User: The target is the ABC transporter domain of Haemophilus influenzae HI_0663, an uncharacterized ATP-binding protein.

Target: VEIKDLHFSYSEEKPAITGLNLSILPNQLSVFVGKSGCGKSTLVSLLMGFNKAQQGEILFNGQNALNIDRTSFYQKVSLVSHSSYVFKGTLRENMTMAKIDATDEQIYACLEQVNLAQFVRDNGGLDMQLLSRGANLSGGQIQRLALARALLHNAELYIFDEATSNIDVESEEIILQFIQQFKQQKTIVMISHRLANAVNADCINVLDQGKLIEQGTHKELMEKQGAYAEMFQQ

Starting nanobody, numbered sequentially: EVQLVESGGGLVQPGRSLTLSCAASGFTFSAAAMGWYRQAPGKQRELVAAIGGGLTDEADSVKGRFTISRDNAKNSIYLQMNSLRPEDTALYYCAASSFPGPFDYWGQGTQVTVSS

The predicted pose of the binder on its target:
């Protein structure tokens, strides 16, 4: 993914992205960090096509994002955010929303990758009943189910938008460990306010006031003693 | 550009019925989860009903009275509201989610007023 001279404002008084240039390389973990209001959520919105940039372009494999058919786009790009919806119904029904023709084996394979398969077996298998909004699941289990659905969808680019916010530490560790293994096979973008999540990234992008101010690995940015190092030592 | 346009609101008497419609454009409708939210004066916005992947959900406060449905050919969802009560008076919003994300897209809302 290439971002070229990207600009976006919600109003003239509130510029959100101001001349952003960067590349997101395939088969890497690219993490975006910065303080609140730095443009992280706006960037996700622009990448997903929820908002349209006022200037510049975003290229997916050389194609301008505005010219990509939305069906083709959502087959290749998946967003996992800090919250997810779980419908009343069976676990199988909730999983097949991601892939209508999924087999039980495919569903369990995804559940295994997020350490949810044994829990499901212990609670009646794929016919396990789910309550509205996942009322019978913990917040961490809801997020692991959302990740399993994203895996079953089998996109090429995954965007994790604060996906581990407000969940238990054990579930967060499971998700982060999975992301580290998964990055070798897929392109991963992670938005996080927790700098601990950036330590093992292949590329860290530091945003401030809608601009890319630093870029590099954890080691490189700590050696520079700039904005990233200052935020990390806080 | 994603757009959600609600219609069908209005003034109705208690006990009557009303159907809300939401037309969607600018995204893959069949892959989306969609829903209806409402906000009564002085209250927080609350979920009324949601639909996705052949599954539907209704809030307990409207269960048995409201039914959500979708028509993929028309890129629309509907909220059938039966046995309306004055407490159902609110601004009703259509919402959409890109799979598997949260409800990120919102319409402008359509007013439903239930009064005798």
């Amino acid at each position: 993914v290439e971002i070229k001279d990207l600009h976006f404002s919600y109003s003239e008084e509130k510029p959100a992205i101001t001349g952003l240039n960067l590349s997101i390389l395939p088969n890497q973990l690219s993490v975006f960090v910065g303080k609140s209001g730095c443009g992280k959520s706006t960037l996700v919105s622009l990448l997903m096509g929820f908002n349209k940039a006022q200037q510049g372009e975003i290229l997916f494999n050389g194609q301008n994002a505005l010219n990509i058919d939305r069906t083709s786009f959502y087959q290749k790009v998946s967003l996992v955010s800090h919250s997810s919806y779980v419908f009343k119904g069976t676990l199988r029904e909730n999983m097949t929303m991601a892939k209508i023709d999924a087999t039980d084996e495919q569903i369990y394979a995804c559940l295994e990758q997020v350490n949810l398969a044994q829990f499901v077996r212990d609670n009646g298998g794929l016919d396990m009943q789910l309550l509205s909004r996942g009322a019978n699941l913990s917040g961490g289990q809801i997020q692991r189910l959302a990740l399993a659905r994203a895996l079953l969808h089998n996109a090429e680019l995954y965007i994790f938008d604060e996906a581990t916010s407000n969940i238990d530490v054990e579930s967060e560790e499971i998700i982060l460990q999975f992301i580290q293994q998964f990055k070798q096979q897929k392109t991963i973008v992670m938005i996080s306010h927790r700098l601990a999540n950036a330590v093992n990234a292949d590329c860290i992008n530091v945003l401030d006031q809608g601009k890319l101010i630093e870029q590099g690995t954890h080691k490189e940015l700590m050696e520079k003693q700039g904005a990233y190092a200052e935020m990390f030592q806080q | 550009e994603v757009q959600l346009v609600e219609s069908g609101g209005g003034l109705v008497q208690p006990g009557r019925s009303l159907t809300l419609s939401c037309a969607a454009s600018g995204f893959t409708f069949s892959a989306a989860a969609m829903g209806w939210y409402r906000q009564a004066p002085g209250k927080q916005r609350e979920l009324v009903a949601a639909i996705g992947g052949g599954l539907t959900d209704e809030a307990d406060s409207v269960k048995g009275r409201f039914t959500i449905s979708r028509d993929n050919a028309k890129n629309s969802i509907y909220l059938q509201m039966n046995s309306l009560r004055p407490e159902d008076t609110a601004l009703y919003y259509c919402a959409a989610s890109s799979f598997p994300g949260p409800f990120d897209y919102w319409g402008q809302g359509t007013q439903v007023t239930v009064s005798s």

Expert: All structures and binding outcomes here are predicted rather than measured.

User: Does p.Gly52Arg in the binder weaken binding?

Expert: Yes, predicted binding drops sharply, so the starting design remains the incumbent. Gly52, in CDR2, only grazes target Phe87 and Met97, and arginine yields no reliable bound structure. There is probably no room for a long, charged side chain.

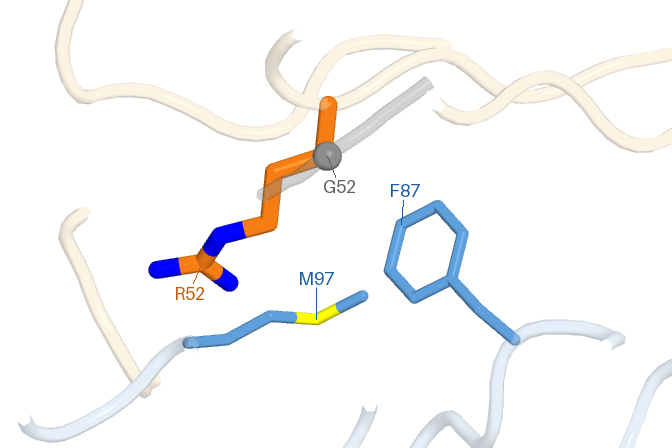
The p.Gly52Arg site beside target Phe87 and Met97, with the old residue gray, the new one orange and target residues blue. Dashes in these pictures mark polar contacts in a single prediction; some don't hold up in repeat predictions, and the text doesn't count them.

User: With p.Ser98Phe and p.Pro100Asn, would the binder hold on more firmly?

Expert: Yes, it is predicted to, and this becomes the incumbent. In CDR3, Phe98 keeps serine's contact with target Phe50 but loses Tyr74. Where proline made only glancing contacts, Asn100 hydrogen-bonds to target Ser84, Ala146 and Arg149. Binder Phe99 shifts from target Met97 and Ala98 to Tyr74 and His153. Aromatic packing or the new bonds could explain the gain; neither mutation is tested alone.

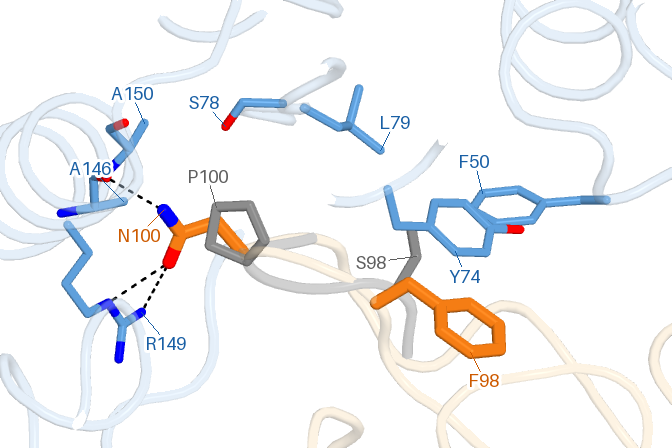
Mutations p.Ser98Phe and p.Pro100Asn, with target Phe50, Tyr74, Ala146 and Arg149.

User: Against that incumbent, do p.Thr28Ile and p.Asp57Ser improve binding?

Expert: No, computed binding declines steeply, and both are dropped. In the incumbent, CDR1's Thr28 hydrogen-bonds to target Thr71, and CDR2's Asp57 to target Tyr85, Ser132 and the Lys88 backbone. The variant cannot be placed with confidence. Short, neutral serine may fail to sustain aspartate's network, though isoleucine could share the blame.

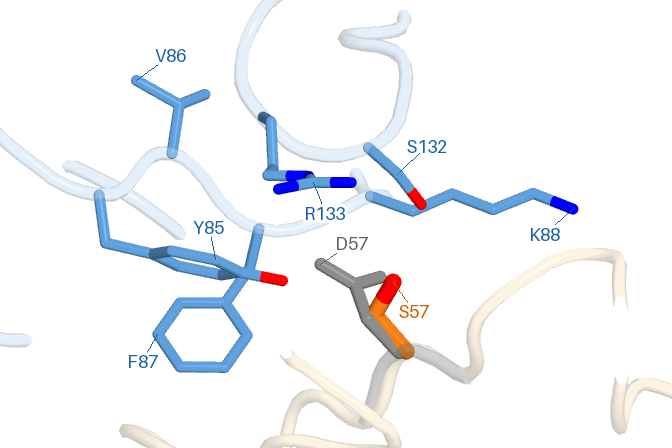
Mutation p.Asp57Ser, overlaid on the earlier design's pose, with target Tyr85, Lys88 and Ser132.

User: Following p.Thr28Ala, p.Phe99Gly and p.Asn100Leu, how does the binder compare?

Expert: It is predicted to bind comparably, so the incumbent stays. Ala28 touches target Thr71 without the hydrogen bond. Gly99 trades ring packing against target Tyr74 and His153 for a backbone bond to Leu79. Leu100 replaces asparagine's hydrogen bonds with packing against target Ala98, Arg149 and His153. Gains and losses may cancel.

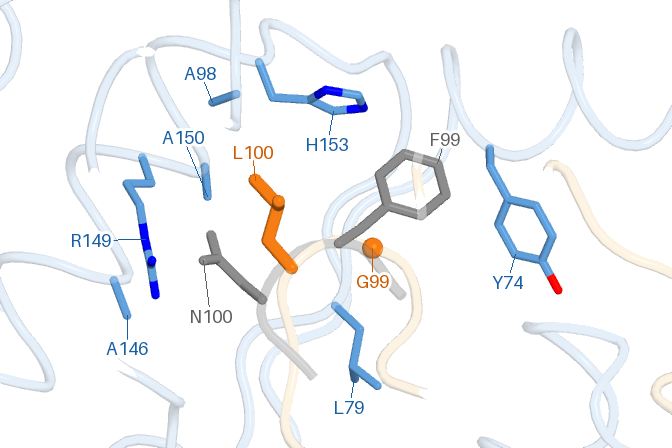
Mutations p.Phe99Gly and p.Asn100Leu, with target Tyr74, Leu79, Arg149 and His153.

User: Does p.Leu55Gln weaken binding?

Expert: Yes, severely in the prediction, and it is discarded. Leu55, in CDR2, rests against target Phe87 and Glu93; with glutamine, no convincing complex emerges. A polar amide is probably a poor substitute for leucine beside that aromatic ring.

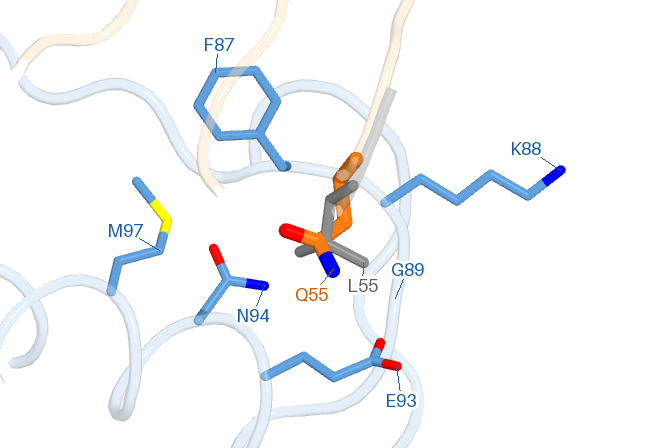
Mutation p.Leu55Gln, with target Phe87, Glu93 and Asn94.

User: Would p.Phe99Met with p.Tyr105Leu give a firmer hold?

Expert: No, the modelled hold is about as firm as before, and neither is kept. Met99 retains target His153 and exchanges Tyr74 for Ala98. At the end of CDR3, Leu105 loses tyrosine's contact with target Phe50, while binder Phe98 picks up target Tyr74. This suggests the Tyr105 contact is dispensable or can be compensated.

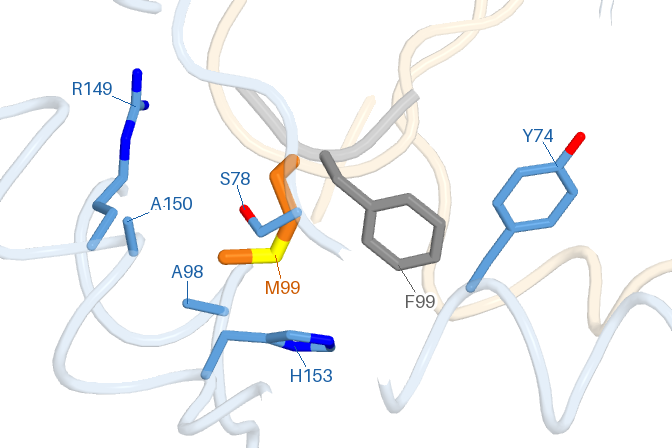
Mutation p.Phe99Met, with target Tyr74, Ala98 and His153.

User: Does the p.Thr28Ser version improve on the incumbent?

Expert: No, predicted binding is on a par, so threonine stays. Ser28 loses the hydrogen bond to target Thr71 and merely brushes Arg70, Thr71 and Tyr74. That bond apparently contributes little.

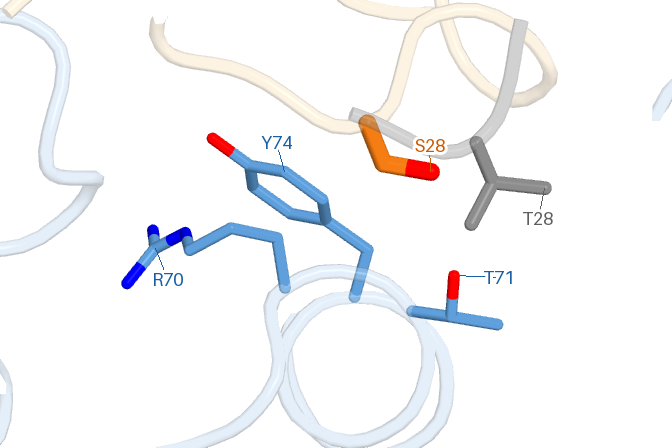
Mutation p.Thr28Ser, with target Arg70, Thr71 and Tyr74.

User: How does the binder fare after p.Leu55Val and p.Phe98Arg?

Expert: It is expected to bind far worse, and the incumbent stands. Leu55 lay against target Phe87 and Glu93, and binder Phe98 against target Phe50, but the variant has no dependable pose to compare. Valine may be too short, or arginine's charge unwelcome; this round cannot separate the two.

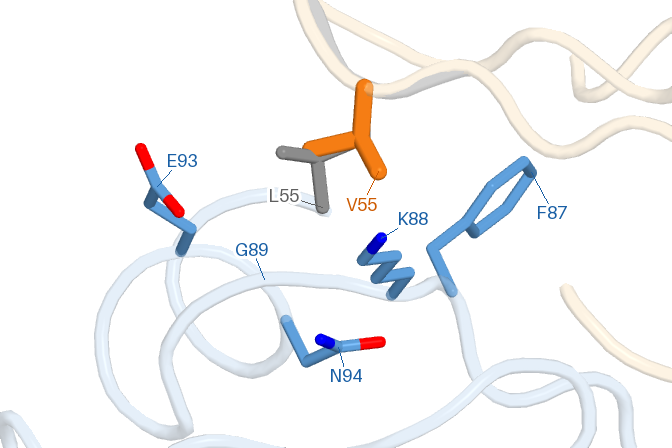
Mutation p.Leu55Val, overlaid on the earlier design's pose, with target Phe87 and Glu93.

User: Do p.Phe99Gly, p.Asn100Leu and p.Pro102Glu weaken binding?

Expert: No, computed binding looks unaffected, and the incumbent is unchanged. Gly99 gives up target Tyr74 and His153. Leu100 loses target Ala146 but lies against Met97, Ala98 and Arg149, with its backbone bonding to Ser84 and Arg149. Also in CDR3, Glu102 swaps proline's contact with target Ser81 for a backbone bond to Ser83. Leucine's packing may offset the missing ring.

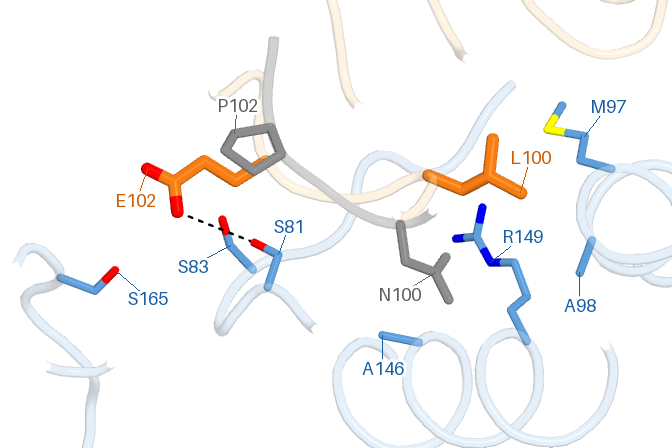
Mutations p.Asn100Leu and p.Pro102Glu, with target Ser81, Ser83, Met97 and Arg149.

User: Would p.Thr28Ala, p.Asn100Leu and p.Pro102Glu make the binder hold more firmly?

Expert: Yes, far more firmly by prediction, making this the incumbent. Ala28 leaves target Thr71 to sit against Arg70 and Tyr74. Leu100 trades asparagine's bonds for a backbone bond to target Tyr85 and packing against Met97 and Arg149. Glu102 moves from target Ser81 to hydrogen-bond with Ser83. Binder Val2 also engages target Phe50, and binder Phe99 gains target Met48 while losing His153.

Each mutation has appeared in a neutral round alongside Gly99, so the gain plausibly depends on having Phe99 and Leu100 together to cover the hydrophobic surface.

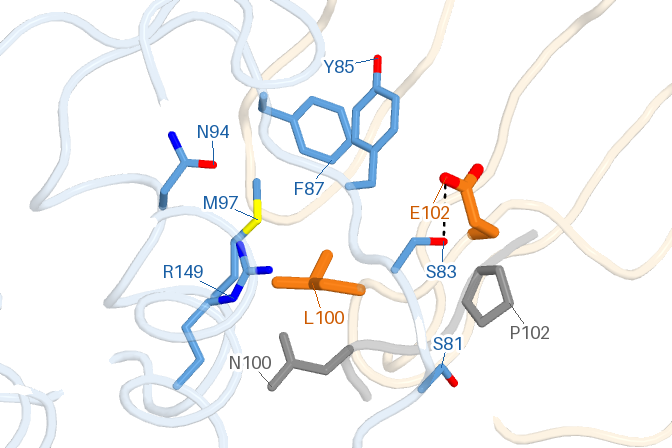
Mutations p.Asn100Leu and p.Pro102Glu, with target Ser83, Tyr85, Met97 and Arg149.

User: Does p.Gly52Glu weaken this incumbent's binding?

Expert: Yes, the predicted loss is large, so glycine stays. Its light contact with target Phe87 and Met97 gives way to a complex too uncertain to interpret. Both charges now fare badly here, suggesting trouble with bulk or with burying any charge.

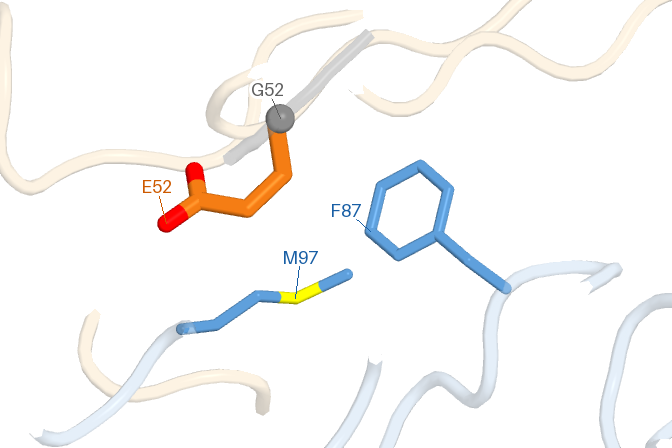
Mutation p.Gly52Glu, with target Phe87 and Met97.

User: Would p.Ala28Pro tighten the hold?

Expert: No, the expected hold is much the same, and alanine is retained. Proline meets the same target residues, Arg70 and Tyr74, so either compact, nonpolar side chain seems to fit.

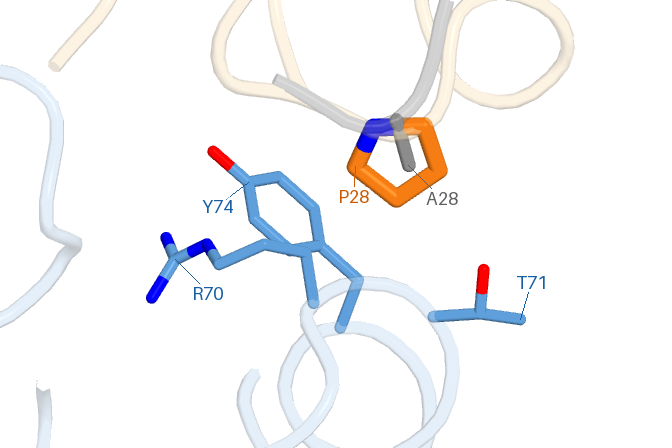
Mutation p.Ala28Pro, with target Arg70, Thr71 and Tyr74.

User: Is binding improved by p.Phe99Tyr, p.Leu100Gly and p.Phe103Leu?

Expert: No, modelled binding declines greatly, and none is kept. Phe99 nestled among target Met48, Tyr74, Val77, Ser78 and Leu79; tyrosine reaches only Tyr74 and His153. Gly100 loses leucine's packing and its backbone bond to target Tyr85, and CDR3's Leu103 loses phenylalanine's contact with that same tyrosine. Reduced hydrophobic contact is a likely cause, though no single mutation is isolated.

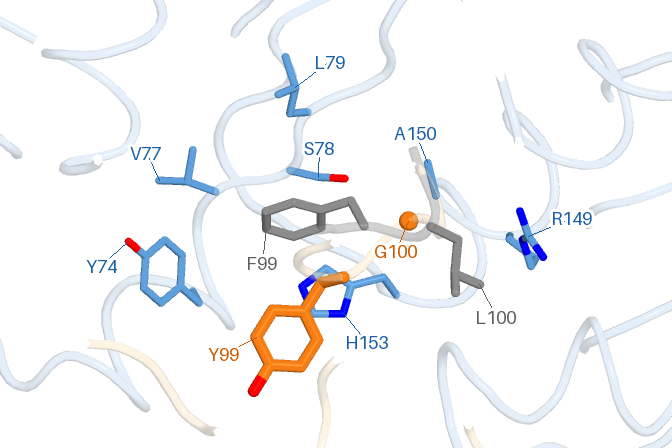
Mutations p.Phe99Tyr and p.Leu100Gly, with target Tyr74, Leu79, Arg149 and His153.

User: Following p.Glu102Pro, how does the binder compare?

Expert: It is predicted to bind better and becomes the incumbent. Restoring proline exchanges the hydrogen bond to target Ser83 for packing against Ser81 and His82. Binder Phe98 gains target Tyr74, and binder Leu100 gains target Phe87. Proline may brace the loop, and the earlier jump evidently did not require glutamate.

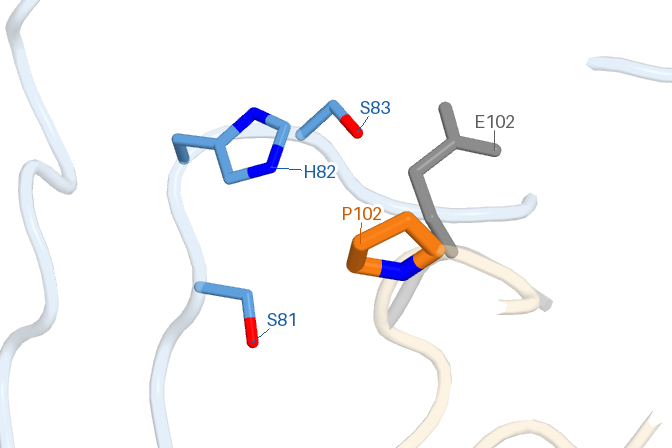
Mutation p.Glu102Pro, with target Ser81, His82 and Ser83.

User: Do p.Phe98Pro, p.Gly101Glu and p.Pro102Tyr weaken binding?

Expert: Yes, computed binding is much weaker, and all are dropped. Pro98 keeps target Phe50 but loses Tyr74. Glu101, like glycine, only skims the target around Ser83. Tyr102 leaves target Ser81 and His82 for Ser83, Ser84 and Tyr85, while binder Leu100 loses target Phe87. Moving a proline and replacing a glycine may distort CDR3, but the contacts alone do not explain so large a loss.

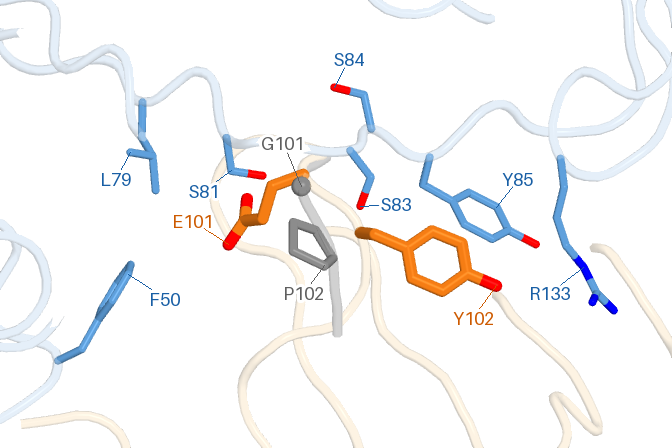
Mutations p.Gly101Glu and p.Pro102Tyr, with target Ser81, Ser83, Ser84 and Tyr85.

User: With p.Leu55His, would the binder hold on more firmly?

Expert: No, less firmly according to the prediction, so leucine stays. Histidine touches the same target residues, Phe87 and Glu93, leaving the decline unexplained by contacts. Its polarity or flat shape may suit the spot less well.

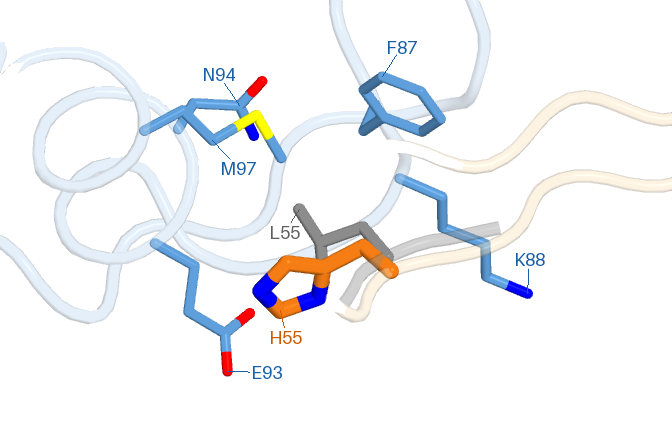
Mutation p.Leu55His, with target Phe87 and Glu93.

User: Which design comes out best overall?

Expert: The incumbent carrying p.Thr28Ala, p.Ser98Phe and p.Pro100Leu relative to the start. It is predicted to bind far better than the starting design, with a confidently modelled interface.

Its sequence: EVQLVESGGGLVQPGRSLTLSCAASGFAFSAAAMGWYRQAPGKQRELVAAIGGGLTDEADSVKGRFTISRDNAKNSIYLQMNSLRPEDTALYYCAASFFLGPFDYWGQGTQVTVSS

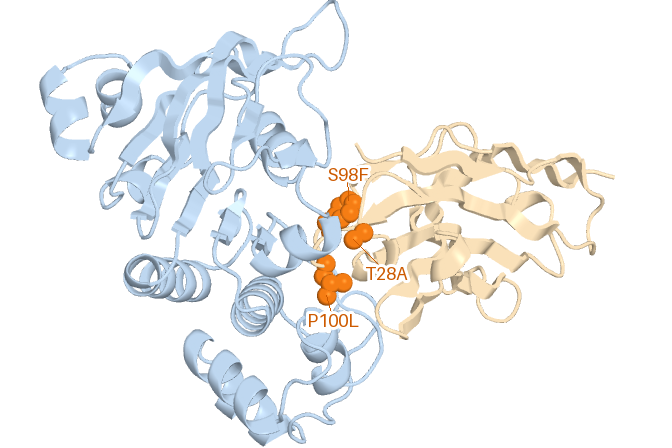
The whole complex, with the target pale blue, the binder pale orange and side chains that differ from the start as orange spheres.

User: What does this target want from a binder?

Expert: The predictions favor a hydrophobic CDR3: Phe98 against target Phe50 and Tyr74, Phe99 in the patch around target Met48 and Leu79, and Leu100 against target Phe87, Met97 and Arg149. Proline is preferred to glutamate at binder position 102. Gly101 and Phe103 are sensible to keep, though they are changed only in combinations.

In CDR2, they favor glycine at 52 and leucine at 55, both beside target Phe87, and probably aspartate at 57 for its hydrogen bonds to target Tyr85, Lys88 and Ser132. Binder position 28 accepts several small residues and needs no hydrogen bond. The predictions argue against large, charged residues at 52, polar replacements at 55, and stripping several hydrophobic side chains from CDR3 at once.